# A minibinder for a Peptostreptococcus putative endonuclease

A phenylalanine near the target's C-terminus lies on a strand where a strand and a helix of the 63-residue starting binder meet it. The target is a putative endonuclease from Peptostreptococcus, possibly a single domain.

Target: MFTYIIRCMDDSLYCGYTTDIDRRIEEHKKSIGSKYVRAKKYKKTEIVFRLKSKCDAMKLEKRIKKLKKQEKEKLIAGDISLLSSFEIEFSIYFSE

Starting binder: SPSEFPRPGFYLIFRKRMVNGEIVDVPVEQSKAEHREMLAAGITMREWARRRMRESVRRAQAQ

The predicted pose of the binder on its target:
Amino acid sequence: MFTYIIRCMDDSLYCGYTTDIDRRIEEHKKSIGSKYVRAKKYKKTEIVFRLKSKCDAMKLEKRIKKLKKQEKEKLIAGDISLLSSFEIEFSIYFSE
Amino acid sequence: SPSEFPRPGFYLIFRKRMVNGEIVDVPVEQSKAEHREMLAAGITMREWARRRMRESVRRAQAQ
Repeated sequence: MFTYIIRCMDDSLYCGYTTDIDRRIEEHKKSIGSKYVRAKKYKKTEIVFRLKSKCDAMKLEKRIKKLKKQEKEKLIAGDISLLSSFEIEFSIYFSE
Repeated sequence: SPSEFPRPGFYLIFRKRMVNGEIVDVPVEQSKAEHREMLAAGITMREWARRRMRESVRRAQAQ
């Protein structure tokens, strides 16, 4: 299970979760993903987290969605201490 | 796979790398102390992991 942050063409950020990150990113690139990303257009995958379960991925998504834009930017840069109170295990993937 | 998730006291970071014509995810570990040093130095986690992987390659080639 994966939780991810993508950047749209207007510099806004979108957070989602999926079982298949490669498929989901391709859907966003083709503008057949979420309504938000279809309207704003996919620009870049900023960061991807892997979690053990759907429940954990949903919890991380909710936590990230509560962050302000500036805090999401810090997280994307790699300041994982912003999630220090989040006790669920995850690994980090950078797309390139 | 044995280490898809971090061991205690560490972050686990995967970076894409070309190995034998295929793109694979390669793990890099970062301690909590190294994380604090990275932040103090103003280095992004992507750049930190890139430097760590480059050092690992140099050591392997030196042997």

All structures and binding outcomes here are computed predictions, not measurements. Each trial mutates the binder and is compared with the best design so far; mutations carry forward only where stated.

## The N-terminal loop and the strands

Q: Binder Phe5 rests against target Arg50, Leu51, Lys52, Glu89 and Phe90, and binder Leu12 against target Ser91. Is Phe5→Asp + Leu12→Phe worth keeping for predicted binding?

A: No, predicted binding declines sharply. No reliable pose emerges, so neither mutation can be singled out.

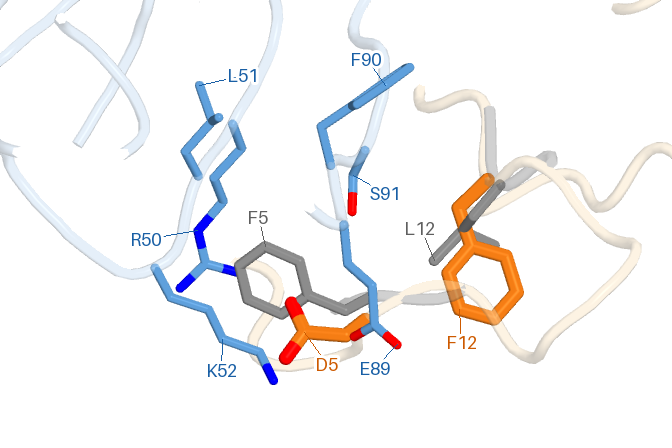
Phe5→Asp + Leu12→Phe near target Arg50, Phe90 and Ser91, with old side chains gray, new ones orange and target residues blue. The close-ups each come from a single predicted structure, whose polar contacts are dashed; some don't hold up in repeat predictions, and the text doesn't count them.

Q: Binder Arg17 and Ile23 have no lasting target contacts. Does Arg17→Met + Ile23→Glu strengthen or weaken the modelled complex?

A: It does neither. The replacements also stay clear of the target, probably explaining the indifference.

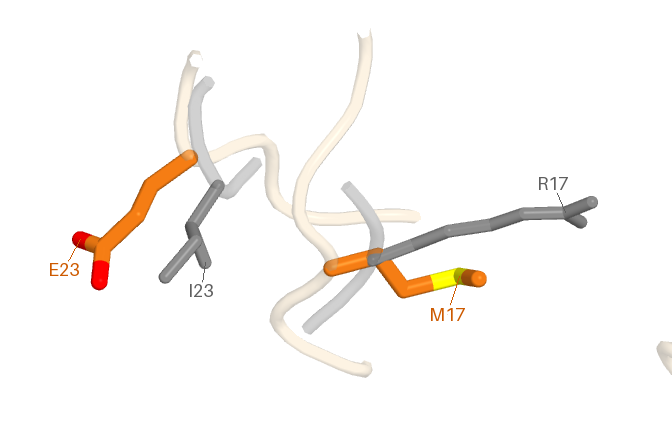
Arg17→Met + Ile23→Glu, with no target residue close enough to draw.

Q: Binder Lys16 grazes target Glu96, while binder Met53 has no consistent contact. Weaker or stronger in prediction: Lys16→Arg + Met53→Ala?

A: Stronger, and both mutations stay. Arg16 forms a salt bridge with target Asp22 and backbone hydrogen bonds with target Phe94 and Glu96, though binder Arg46 loses its bridge to that glutamate. Arginine's reach plausibly helps, but its effect is not isolated.

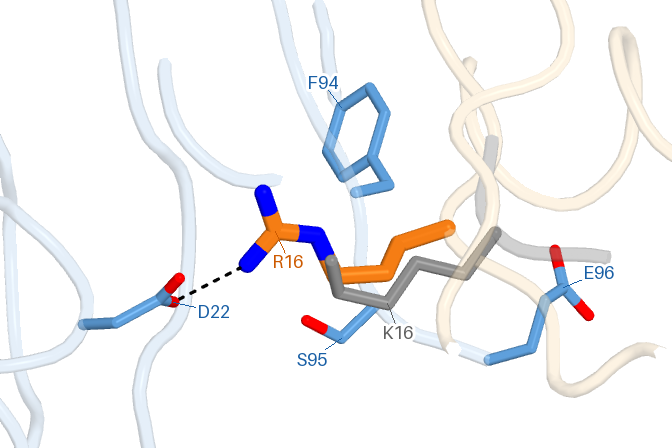
Lys16→Arg beside target Asp22, Phe94 and Glu96.

Q: Binder Glu4 bridges to target Arg50 and hydrogen-bonds to target Ser91; binder Pro6 touches target Glu89 and Phe90. Is predicted binding better after Glu4→Asp + Pro6→Tyr?

A: No, it is far worse. Tyr6 meets target Lys52 and Glu89, but Asp4 disengages and binder Phe5 leaves target Glu89 and Phe90. Aspartate may be too short, or losing proline may loosen the loop.

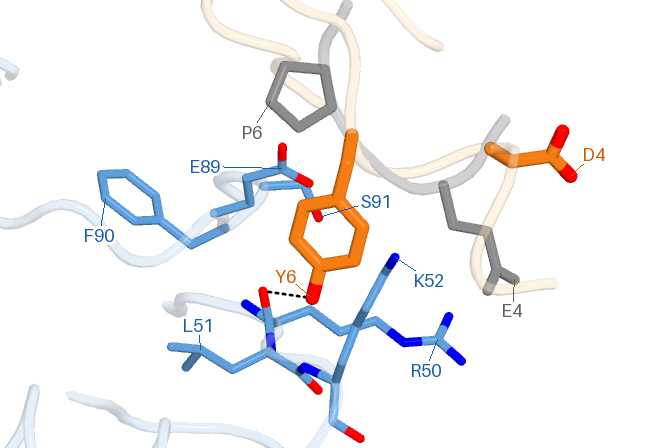
Glu4→Asp + Pro6→Tyr near target Arg50, Lys52 and Glu89.

## The paired strand and its flanks

Q: Binder Phe14 lies against target Ser91 and Tyr93. Binder Arg46, near target Lys44, contacts the target's Phe94 and Ser95 backbone. Does Phe14→Trp + Arg46→Val weaken or strengthen the computed association?

A: It weakens it greatly. Trp14 loses target Ser91, Val46 loses the backbone hydrogen bond, and binder Met45 leaves target Ile80 and Ile92. Either the bulkier ring or valine's nonpolar side chain could be responsible.

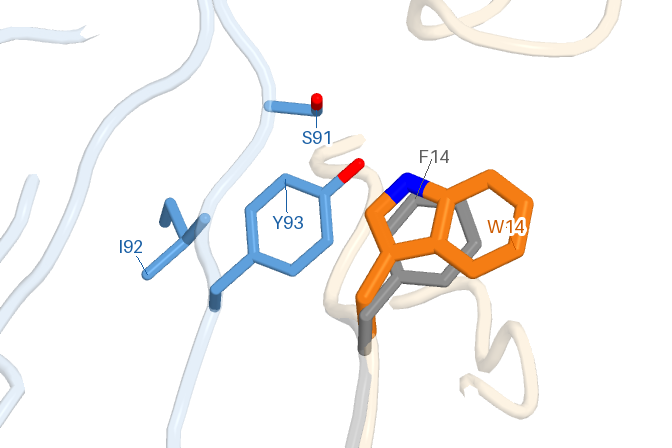
Phe14→Trp beside target Ser91, Ile92 and Tyr93.

Q: Binder Tyr11 touches target Ile80, and binder Arg17 now touches target Glu96. Would Tyr11→Ile + Arg17→Met be worth adopting?

A: Yes, predicted binding improves, and both stay. Ile11 retains target Ile80, Met17 disengages, and binder Arg16 and Arg46 gain contacts with target Ser95 and Thr45, respectively. Isoleucine suits strands and nonpolar neighbors, a possible but unisolated contribution.

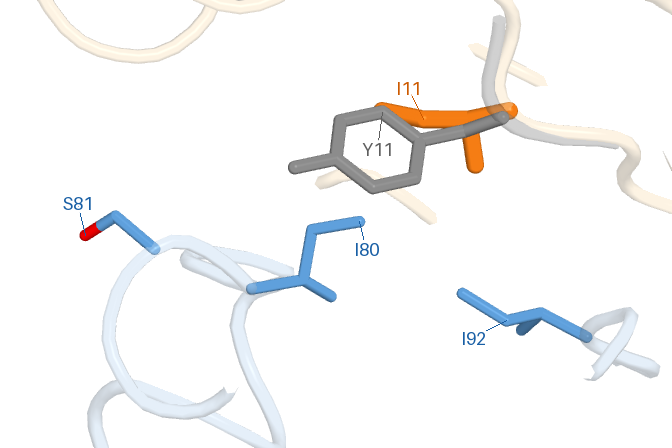
Tyr11→Ile near target Ile80, Ser81 and Ile92.

Q: Binder Phe5 covers the target's Arg50–Lys52, Glu89 and Phe90. Binder Arg46 touches target Phe94 and bonds to the target backbone at Thr45 and Glu46. Does Phe5→Asn + Arg46→Tyr strengthen or weaken the predicted complex?

A: It weakens it severely. Asn5 only skims the patch, binder Glu4 loses its bonds, and Tyr46 trades the backbone bonds for one to target Glu96. Lost anchoring at either site could explain this.

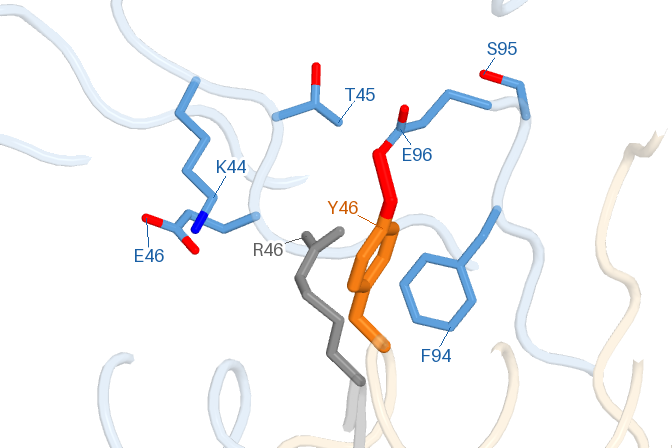
Arg46→Tyr near target Thr45, Glu46, Phe94 and Glu96.

Q: Binder Ile13 sits against target Phe94. Weaker or stronger in prediction: Ile13→Met?

A: Much weaker. Met13 keeps that contact, but others shift, and binder Arg46 loses its bond to target Thr45. Flexible methionine may brace the strand less well than β-branched isoleucine.

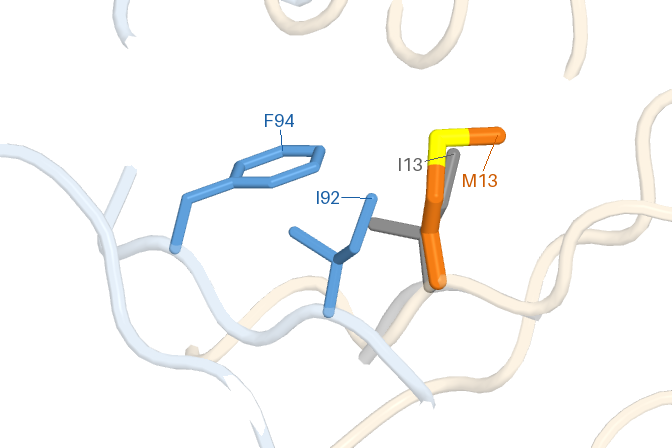
Ile13→Met beside target Ile92 and Phe94.

Q: Starting again from binder Ile13 against target Phe94, is modelled binding better after Ile13→Tyr?

A: No, it is worse. Tyr13 touches target Ile92 as well as Phe94, yet binder Arg46 again loses target Thr45. Isoleucine's compact shape may matter more than added contact.

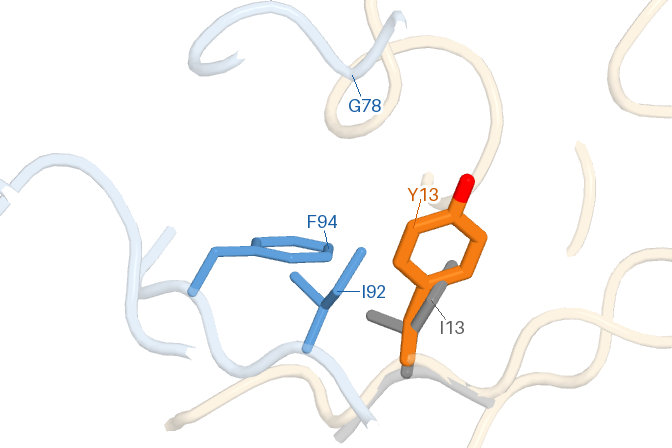
Ile13→Tyr near target Gly78, Ile92 and Phe94.

Q: Binder Ile11 meets target Ile80; binder Arg16 engages target Asp22, Phe94 and Ser95. Does Ile11→Pro + Arg16→Lys weaken or strengthen the expected association?

A: It weakens it greatly. Pro11 retains its contact, but Lys16 loses the salt bridge and merely brushes target Phe94. Proline, lacking a backbone NH, may also disturb the strand.

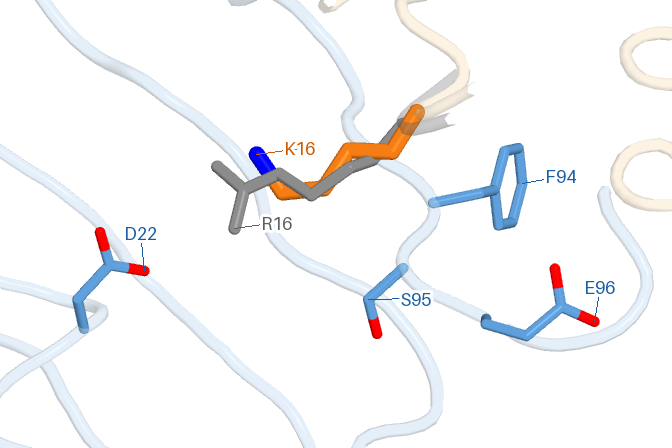
Arg16→Lys near target Asp22, Phe94 and Ser95.

Q: Binder Leu12 touches target Ser91 and pairs backbones with target Ile92. Would Leu12→His be worth keeping?

A: No, predicted binding falls steeply. His12 keeps the pairing but loses the packing, suggesting that a polar ring fits poorly and backbone bonds alone are insufficient.

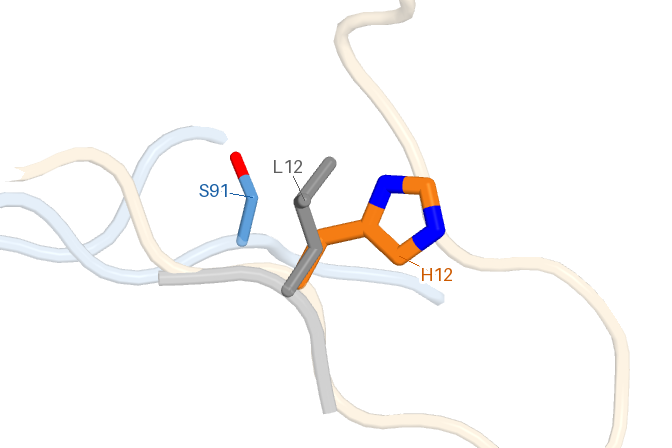
Leu12→His beside target Ser91.

## The loop patch and the target's C-terminal strand

Q: Binder Glu4 bridges to target Arg50, which binder Phe5 also touches within its patch. Does Glu4→Ile + Phe5→Leu strengthen or weaken the computed complex?

A: It weakens it. Ile4 touches target Arg50 without pairing charges, and Leu5 loses target Arg50 and Leu51. Both losses may contribute.

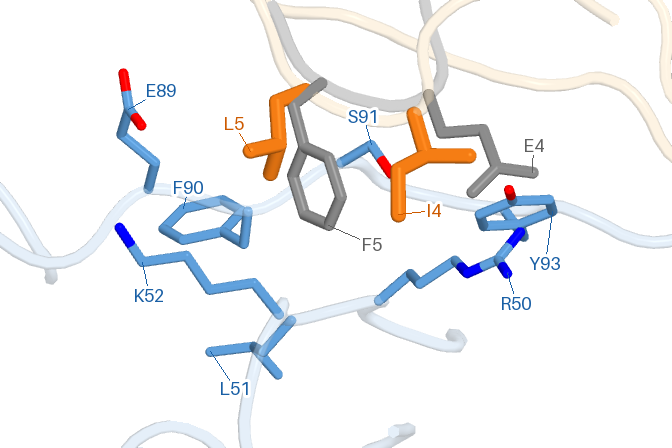
Glu4→Ile + Phe5→Leu near target Arg50, Leu51 and Phe90.

Q: Binder Phe14 contacts target Tyr93 and pairs backbones with target Ile92 and Phe94; binder Leu39 touches target Asp79. Weaker or stronger in prediction: Phe14→Leu + Leu39→Lys?

A: Far weaker. Without a dependable pose, contacts cannot explain why.

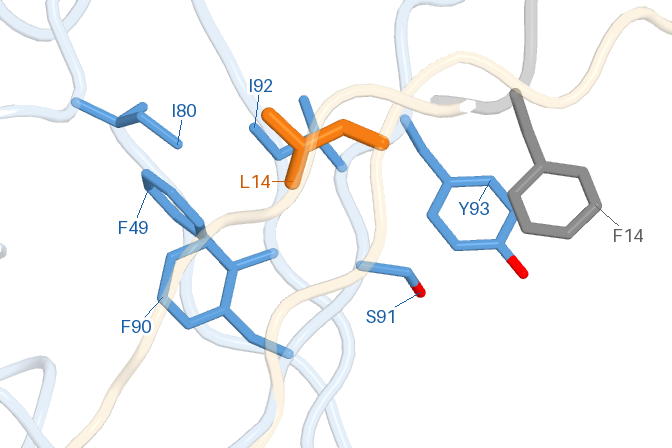
Phe14→Leu laid onto the earlier design's pose, near target Ser91, Ile92 and Tyr93.

Q: Binder Arg15 touches target Glu96 and hydrogen-bonds to its backbone. Is predicted binding better after Arg15→Met?

A: Better, yes, and it stays. Met15 lies along target Phe94, Ser95 and Glu96, while binder Arg16 regains its backbone bond to target Glu96. A flexible nonpolar chain probably helps the strand ends settle together.

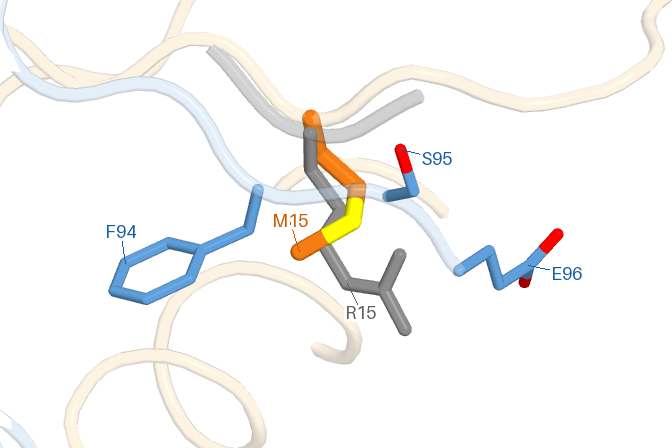
Arg15→Met beside target Phe94, Ser95 and Glu96.

Q: Binder Phe5 still spans target Arg50–Lys52, Glu89 and Phe90. Does Phe5→Leu alone weaken or strengthen the modelled association?

A: It weakens it. Leu5 retains only target Glu89, suggesting that this patch needs a broad ring.

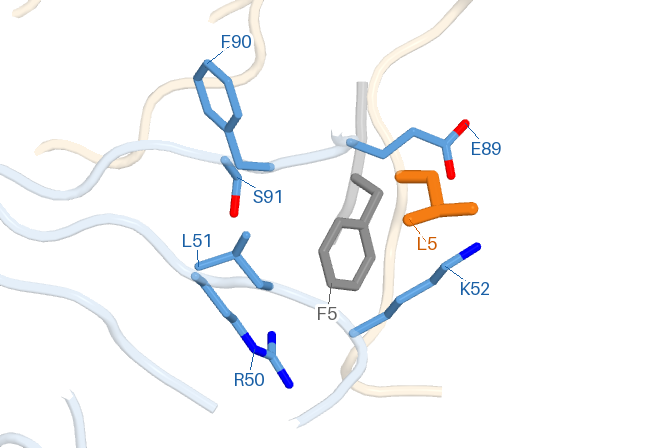
Phe5→Leu near target Arg50, Lys52, Glu89 and Phe90.

Q: Binder Phe14 touches target Ser91 and shares target Tyr93 with binder Asp25. Would Phe14→Glu + Asp25→Val be worth adopting?

A: No, predicted binding drops sharply. Both positions lose target Tyr93. Glu14 bridges to target Arg50 while binder Glu4 loses that partner, so packing is apparently sacrificed merely to relocate a salt bridge.

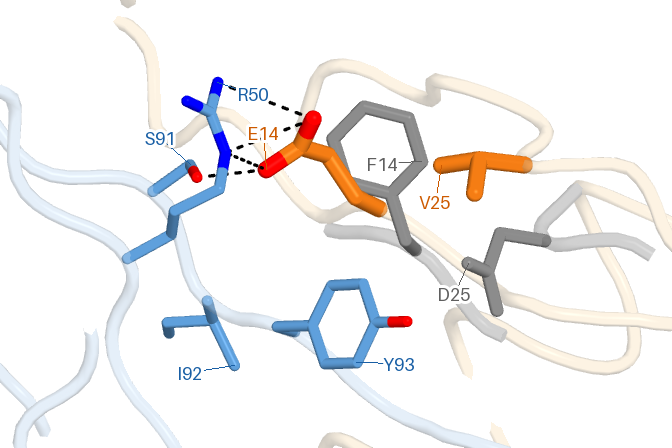
Phe14→Glu + Asp25→Val near target Arg50, Ser91 and Tyr93.

Q: Binder Phe5 occupies its patch around target Leu51 and Phe90. Does Phe5→Val strengthen or weaken the predicted complex?

A: It weakens it. Val5 only grazes target Glu89, and binder Glu4 loses its bond to target Ser91. Valine is probably too small to anchor the loop.

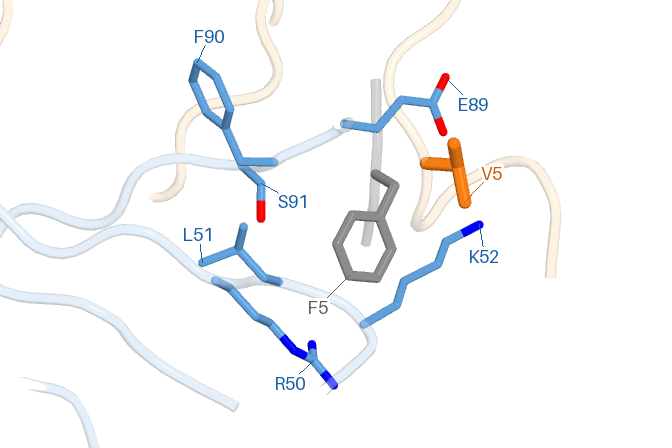
Phe5→Val near target Leu51, Glu89 and Phe90.

## The whole interface

The best design overall carries Tyr11→Ile + Arg15→Met + Lys16→Arg + Arg17→Met + Met53→Ala. It is predicted to bind far better than the start, with a confidently modelled interface.

Final binder: SPSEFPRPGFILIFMRMMVNGEIVDVPVEQSKAEHREMLAAGITMREWARRRARESVRRAQAQ

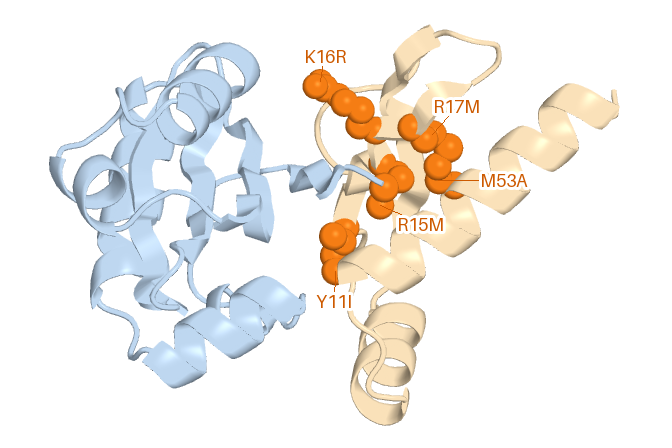
The final complex, with the target pale blue, the binder pale orange and side chains that differ from the start as orange spheres.

The predictions favor a binder strand paired with the target backbone at Ile92, Phe94 and Glu96. That strand carries mostly nonpolar side chains: Ile11, Leu12, β-branched Ile13, aromatic Phe14 and flexible Met15, followed by Arg16 reaching target Asp22. On the flanks, they favor a broad ring at binder position 5, binder Glu4 facing target Arg50, and binder Arg46 donating hydrogen bonds to the target backbone. Single mutations support the choices at binder positions 5, 12, 13 and 15; the others rest on paired changes.

The predictions argue against shrinking binder Phe5, placing histidine at 12, or placing methionine or tyrosine at 13. Less certainly, they disfavor proline in the strand and replacing binder Glu4, Phe14 or Arg46.